Q: What is the target?

A: It is a bacterial protein containing a DUF2283 domain, and the sequence here may cover just one domain.

Q: The target sequence is: MKKVLYSKPYSYLVIEKDQDLYLTYFTGGPVEIDICVKLTKDKKSVIDKEGEVSITKIIEALKSDRNEMLSRRVTPSVRP

The starting antibody Fv is: VH: EVKLQESGGGLVQPGGSLKLSCATSGFTFSNYEMYWVRQTPEKRLEWVAYINLNGNDKYYPDTVKGRFTISRDNAKNTLYLQMSRLKSEDTAMYYCARGDWRSGMDYWGQGTTVTVSS VL: DIVLTQSPSSLSASLGDTITITCHASQNIKTALSWYQQKPGNIPKLLIYKASNLFTGVPSRFSGSGSGTGFTLTISSLQPEDIATYYCQQMKNNKYTFGGGTKLEIK

The predicted pose of the binder on its target:
């Protein structure tokens, strides 16, 4: 069963599936594609404590660290 | 099949009130933002309300802020629009629309007509 | 508020034509622009989201482009079922404004 925890139009989605947490966001640039990553338990804990404000920081970190993004990316993106 | 159906429109005098409902089915309602959009007799589209998944965030244009209240009952899969102090400018077809984070207002209902006339 | 100005307000074209409709935003909205089609007597339907992405089931003869303040909707190989009014809409901020619409007729 899937449960959306956070959704911001044209920005991001945080969705829980099978007790795992996934973050999907747009890459930016002239052709917009979305990237979905499986979040670590540490990031799940941060979101639980700090709420939605932590999500934009996590996205900026993923945009700045291609290796971290690639190691966590899932395809296809988890959708509601 | 995604379905949205508005109800509760009708004829009302200026200064009156109406409450619109939008019954939904075919998707997990609590996983989606919801919108109200109206279409005037001149065929202009105007967004009038937004509500997030759990109802904690609500947005309105200045034209209806303070007069309209969007709400949702996730247990009943139903969206509402409470309209107060109605004006002739509020005469329109009112649509509810499902909000998808990626695509925006992706599915719309059939609409319910509100006429504000003396 | 972000104002969207569509051009032209109405357009008459022949079957098989390629037509272009423009939408100008009063502020930079990056790619946060959607296009909707409303056929006569019908509800609005999403065509394009995030400036250039086709929504599910939309024919490939529809395309969108642009970023910042200037956006276009292009319909190639115009078909009778493309008779409609087309609206742009911005999603950049929490005010979700629409353009004034472009009415397309087939002569």

Where is the site?

A: It spans the target's N-terminal stretch from K2 to L13, a strand and loop from T24 to D34, and the C-terminal R79 and P80. Numbering is sequential along each chain, and antibody residues are marked VH or VL. All structures and binding outcomes here come from computation, not from experiment. Each mutant is compared with the reference, the best design up to that point.

Q: The first mutant combines VH N31→F and VH L53→F. In CDR-H1, N31 hydrogen-bonds to the backbone of target V4 and touches P80. In CDR-H2, L53 rests against target V4 and S7. What happens?

A: Predicted affinity is about the same, so neither is kept. VH F31 loses the hydrogen bond but adds target K3, while VH F53 spreads along target V4 to S7. Extra packing may offset the lost bond.

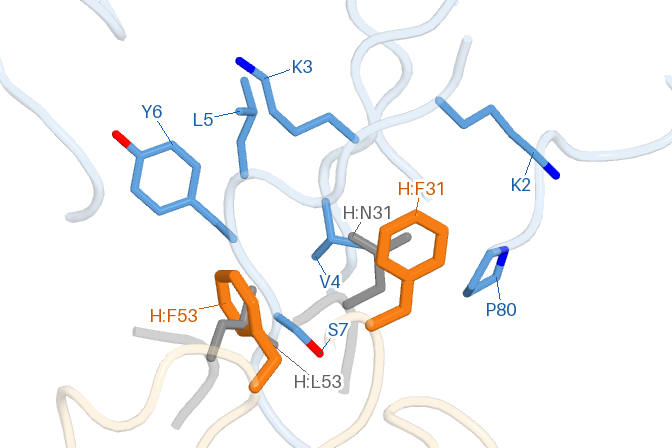
VH N31→F and L53→F beside target K2 to S7 and P80, with old side chains gray, new ones orange and target residues blue. Dashes in these pictures mark polar contacts in a single prediction; the text counts only contacts that most of the models share.

Q: What about VH E33→F with VH S103→V? E33, in CDR-H1, hydrogen-bonds to target S7 and touches P9. S103, in CDR-H3, grazes target Y10.

A: The modelled interaction gets much weaker. VH F33 lies against target S7, K8 and P9 but cannot make the side-chain hydrogen bond, and VH V103 still only brushes Y10. VH N31 and VL T31 also lose hydrogen bonds. Removing the partner for S7 is a plausible cause, though the mutations are not separated.

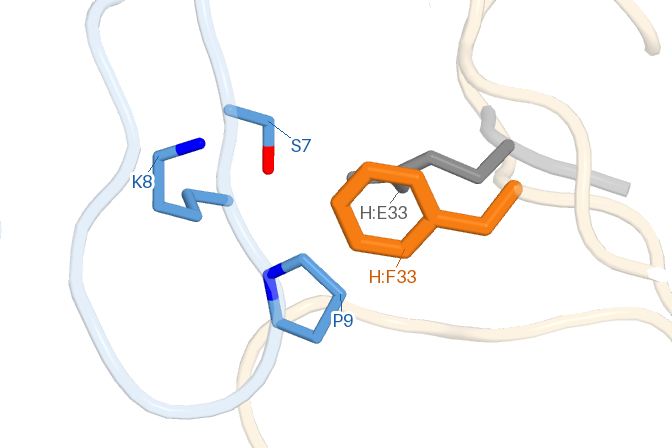
VH E33→F near target S7, K8 and P9.

Q: And VH L53→I alone, changing the leucine against target V4 and S7?

A: This is predicted to improve binding, and it becomes the reference. VH I53 contacts target V4 and L5, and VH Y50 now reaches target P9. The β-branched side chain probably fits this hydrophobic stretch of strand better.

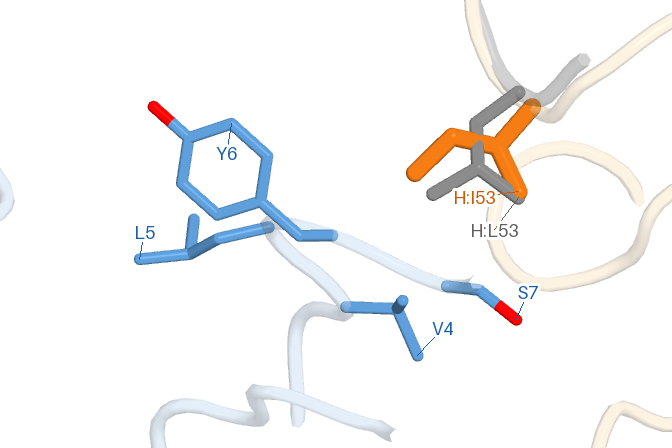
VH L53→I alongside target V4 to S7.

Q: VH E33→H replaces the glutamate that bonds to target S7 and touches P9. How does it fare?

A: Predicted affinity is lower. Histidine keeps both contacts and adds packing against S7, but VH N31 loses a hydrogen bond it makes to the target K2 backbone in the reference. The ring may nudge CDR-H1 out of position.

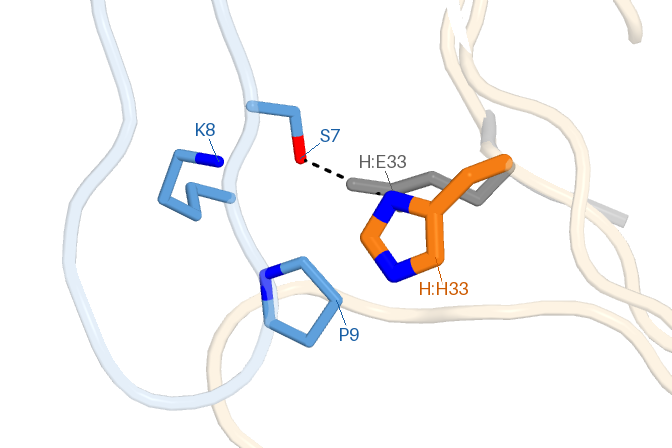
VH E33→H with target S7, K8 and P9.

Q: VH R102, in CDR-H3, forms a salt bridge with target D34 and lies against F26 and the like-charged R79. What does R102→N do?

A: The mutant is predicted to bind far more weakly. Asparagine hardly reaches target Y10 and F26, the salt bridge goes, and neighbouring VH W101 loses target S11. Arginine's length and charge seem to outweigh any repulsion from R79.

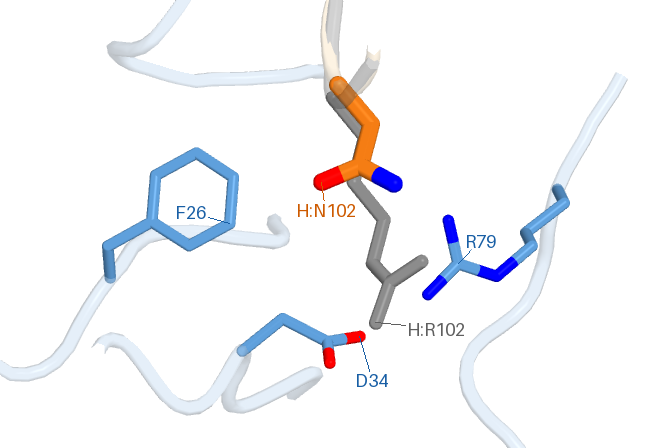
VH R102→N with target F26, D34 and R79.

Q: Next is VH I53→K with VL Y49→N. I53 touches target V4 and L5, and Y49, a framework residue, sits against target Y10.

A: The pair is predicted to impair binding severely. The complex cannot be modelled reliably, so there are no new contacts to read. A charge beside hydrophobic residues or the loss of an aromatic partner for Y10 could each be responsible.

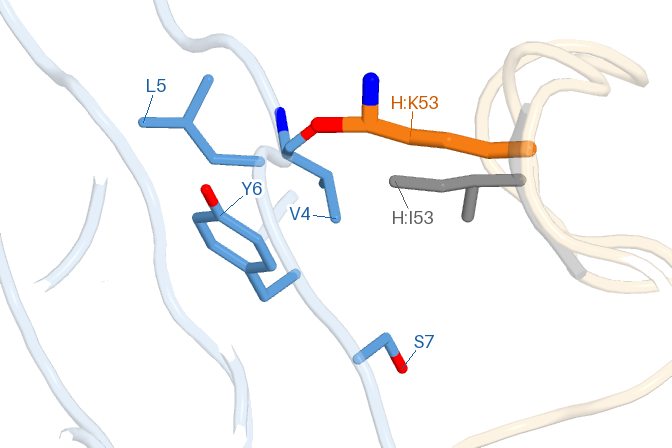
VH I53→K next to target V4 to S7.

Q: How about VH W101→V with VL T31→Y? W101 makes a backbone-to-backbone hydrogen bond with target Y10 and contacts S11 to L13, T24 to F26, and D34. T31, in CDR-L1, hydrogen-bonds to target E32.

A: Predicted affinity is much lower. VH V101 keeps the backbone bond but touches only target P9, Y12, L13 and F26. VL Y31 leaves E32 for target G29 and P30. Valine probably underfills the tryptophan's space, though the lost E32 bond may also matter.

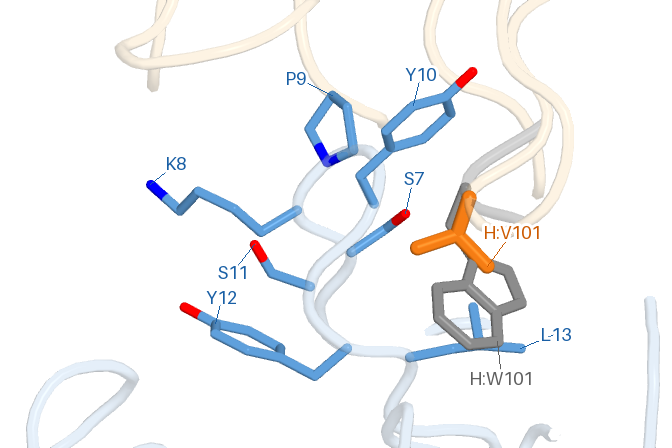
VH W101→V beside target S7 to L13.

Q: In the reference, VH N31 hydrogen-bonds to the backbone at target K2 and V4. What comes of N31→L?

A: The modelled interaction gets far weaker, with no trustworthy placement of the antibody. Leucine's side chain cannot bond to the strand's backbone. Neither can phenylalanine's, which was tolerated alongside VH F53, so shape or surroundings probably count too.

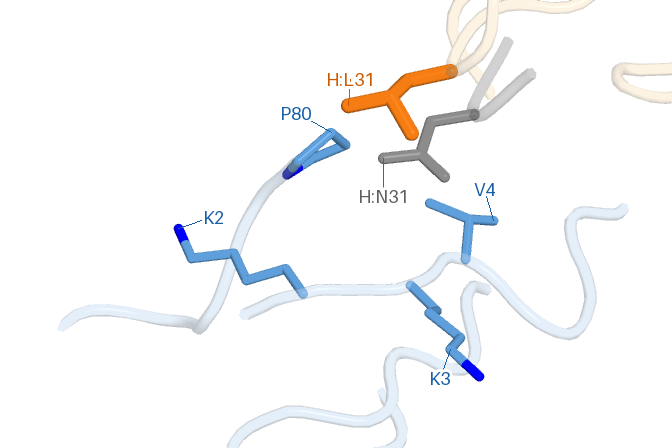
VH N31→L with target K2, K3, V4 and P80.

Q: Suppose VH E33→H comes with VH S103→V and VL N94→G. E33 bonds to target S7, S103 skims Y10, and N94, in CDR-L3, has no lasting target contact.

A: Predicted binding is essentially unchanged, and the reference stays. VH H33 bonds to S7, VH V103 still skims Y10, VL G94 makes no steady contact, and VH W101 loses target D34. The companions appear to offset the histidine's cost, but the contacts do not show how.

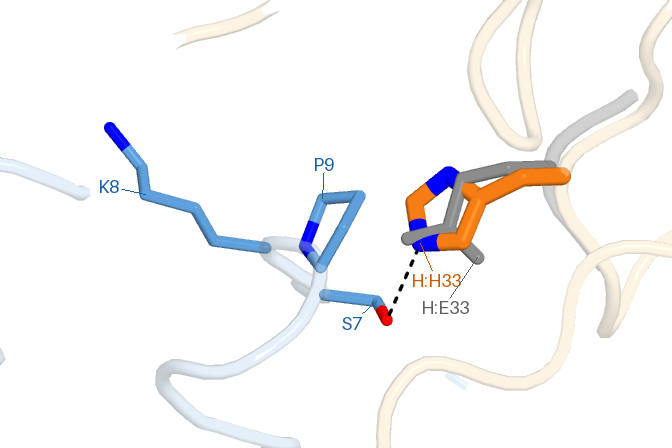
VH E33→H by target S7, K8 and P9.

Q: And VH E33→R with VL N53→P? E33 partners target S7 and P9, while N53, in CDR-L2, lightly touches target E32.

A: This mutant is predicted to bind much more weakly. VH R33 keeps only P9, VL P53 has no steady contact, and VL T31 comes away from E32. Arginine may be too long to bond to S7, and proline may distort CDR-L2.

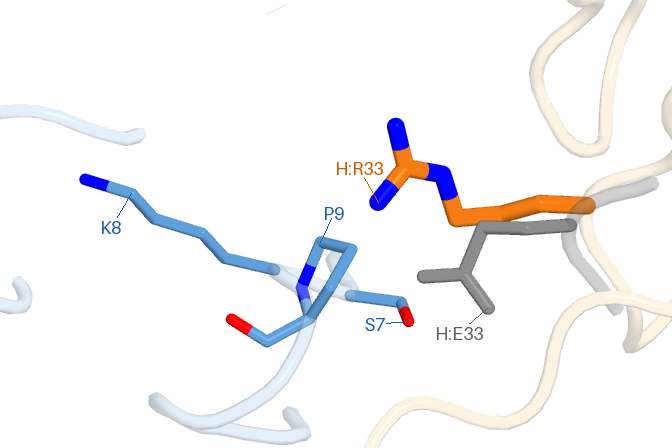
VH E33→R near target S7, K8 and P9.

Q: What if VL Y49→V alone replaces the ring against target Y10?

A: It is predicted to impair binding. Valine scarcely reaches Y10, VH W101 loses target D34, and VL T31 loses its packing against target E32. The larger ring probably helps seat Y10 and the nearby loops.

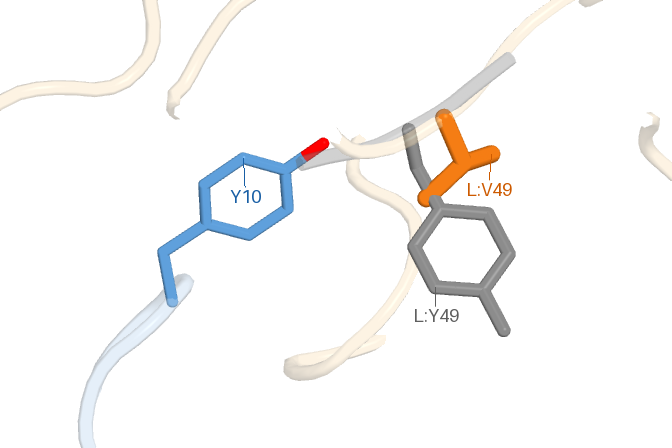
VL Y49→V and target Y10.

Q: VH W101→M changes the residue bonded to the target Y10 backbone and spanning both neighbouring strands. What is the result?

A: The modelled interaction gets weaker. Methionine retains the backbone bond and much of the packing, but misses target Y25 and D34. A flexible chain seems to cover this broad surface less well than the indole ring.

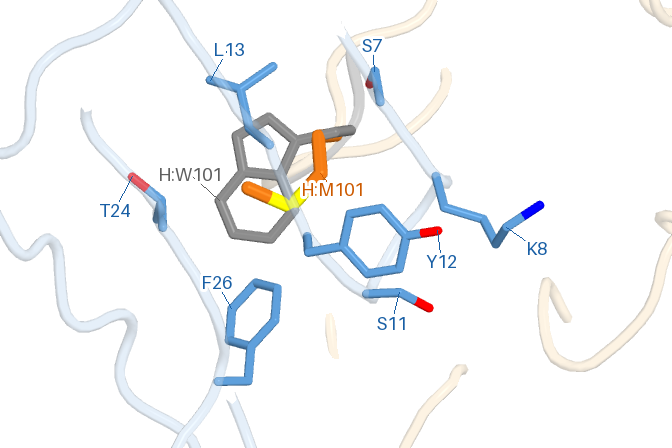
VH W101→M among target S11, Y12, L13, T24 and F26.

Q: Now take VH E33→H, VH S103→V and VL K95→V. E33 bonds to target S7, S103 grazes Y10, and K95, in CDR-L3, has no stable contact with the target.

A: Predicted affinity is higher, and all three enter the reference. VH H33 bonds to and rests against S7, and VH V103 makes a backbone hydrogen bond to Y10. VL V95 stays clear of the target. The same VH pair gave no gain with VL G94, so the CDR-L3 choice seems to matter indirectly.

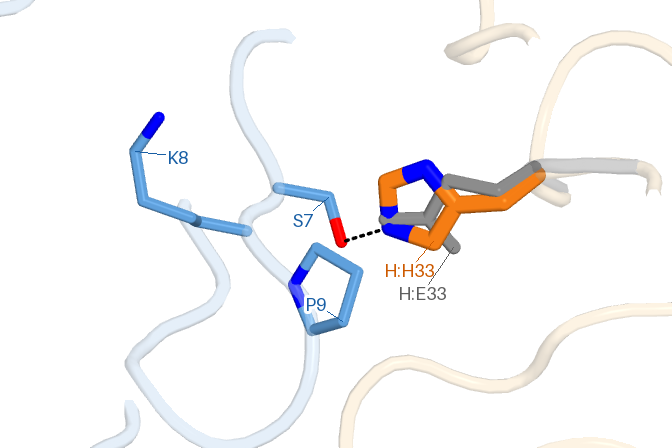
VH E33→H facing target S7, K8 and P9.

Q: What about restoring the starting residues through VH H33→E, I53→L and V103→S? At present they contact target S7 and P9, V4 and L5, and Y10, respectively.

A: The mutant is predicted to bind more weakly. VH E33 keeps the S7 bond with less packing, VH L53 trades target L5 for Y6 and S7, and VH S103 loses the Y10 bond. VL V95 alone therefore does not match the reference, though the three reversions cannot be weighed separately.

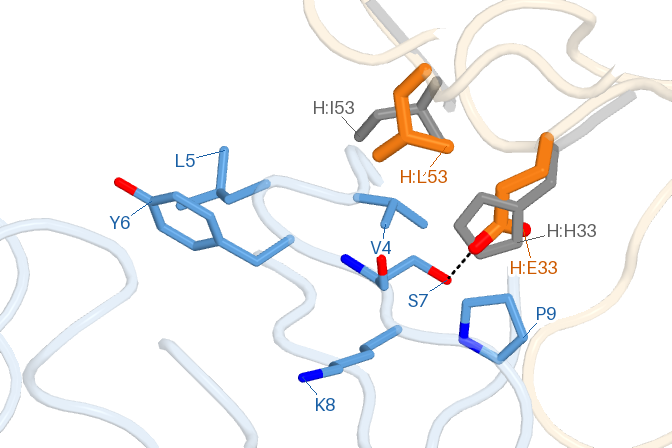
VH I53→L and H33→E along target V4 to P9.

Q: Consider VH Y35→K with VL K50→V. Y35, in CDR-H1, just brushes target P9. K50, in CDR-L2, has a salt bridge with target E32, a backbone hydrogen bond to Y10, and contact with F26.

A: The modelled interaction gets stronger, and both join the reference. VH K35 has no steady target contact, while VL V50 touches F26 and E32 without either polar bond. VH Y32 and H33 gain hydrogen bonds to the target backbone at P80 and S7, and VL K30 meets Y10. A small repositioning may repay the lost salt bridge, but neither mutation can be credited alone.

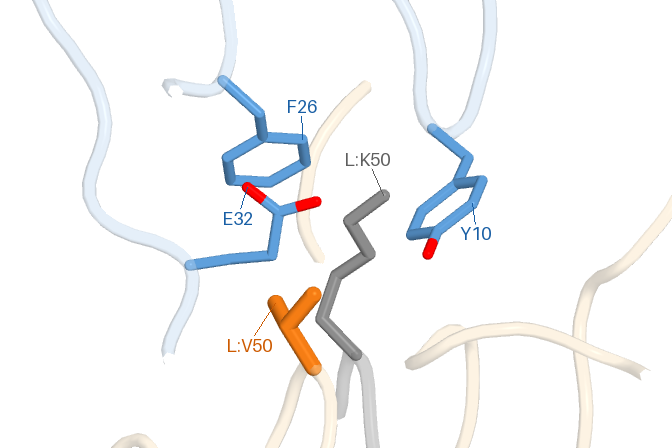
VL K50→V with target Y10, F26 and E32.

Q: How do VH Y32→P, VH W101→L and VL T31→D fare together? Y32 bonds to the target P80 backbone, W101 spans the central strands, and T31 now bonds to target Y10 and touches E32.

A: Predicted affinity is far lower, and no dependable bound arrangement emerges. Proline may bend CDR-H1, leucine offers less surface than tryptophan, and aspartate puts a negative charge near E32. Any of these could contribute.

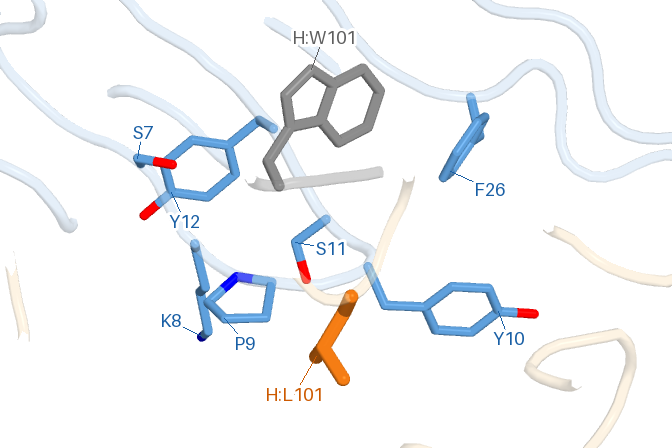
VH W101→L, overlaid on the reference's pose, near target S7 to Y12 and F26.

Q: And VL V50→K with VL F55→H? V50 sits against target F26 and E32, while F55, also in CDR-L2, has no persistent target contact.

A: They are predicted to impair binding. VL K50 regains the E32 salt bridge and the Y10 bond, and VL H55 stays off the target. However, VH H33 loses its bond to the S7 backbone, VH W101 loses target D34, and VL K30 loses Y10. This fits valine allowing a better overall fit, although H55 may share the blame.

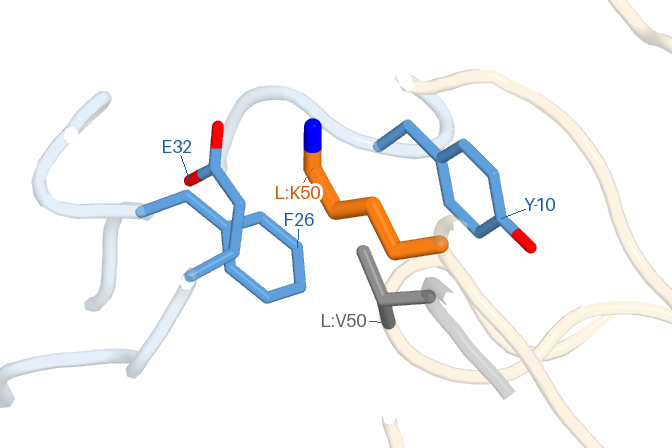
VL V50→K with target Y10, F26 and E32.

Q: Which design is best overall?

A: It carries VH E33→H, Y35→K, L53→I and S103→V, plus VL K50→V and K95→V. It is predicted to bind much more tightly than the start, with a confidently modelled interface.

Its sequence is: VH: EVKLQESGGGLVQPGGSLKLSCATSGFTFSNYHMKWVRQTPEKRLEWVAYININGNDKYYPDTVKGRFTISRDNAKNTLYLQMSRLKSEDTAMYYCARGDWRVGMDYWGQGTTVTVSS VL: DIVLTQSPSSLSASLGDTITITCHASQNIKTALSWYQQKPGNIPKLLIYVASNLFTGVPSRFSGSGSGTGFTLTISSLQPEDIATYYCQQMKNNVYTFGGGTKLEIK

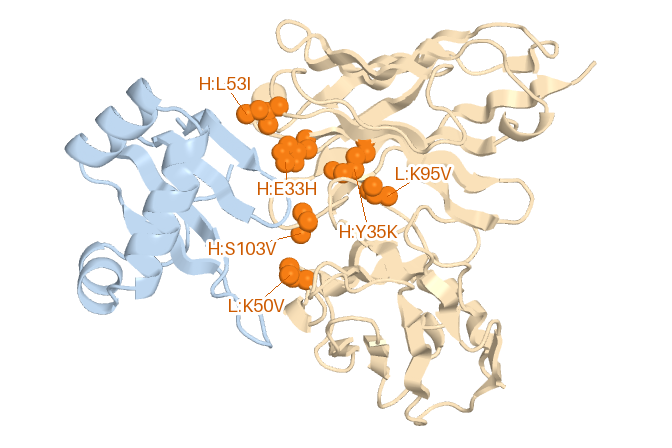
The final complex, with the target pale blue, the antibody pale orange and side chains that differ from the start as orange spheres.

Q: What does this target want from a binder?

A: The predictions favor a broad aromatic side chain at VH 101, with tryptophan covering target S11 to L13 and T24 to F26 while its backbone bonds to Y10. Beside it they favor arginine at VH 102, reaching target F26 and R79, although its D34 salt bridge is absent from the final model.

Along the target's N-terminal stretch, they favor asparagine at VH 31 for backbone hydrogen bonds, isoleucine at VH 53 against V4, and a partner for S7 at VH 33. Histidine there is favored only in combination with other mutations. VH Y32 holds target P80.

Around target Y10, F26 and E32, they favor tyrosine at VL 49, threonine at VL 31 and, together with VH K35, a compact valine at VL 50.

They argue against shrinking VH W101, VH R102 or VL Y49, and against leucine at VH 31. From combined mutants only, they also discourage phenylalanine or arginine at VH 33, lysine at VH 53, and prolines in CDR-H1 or CDR-L2.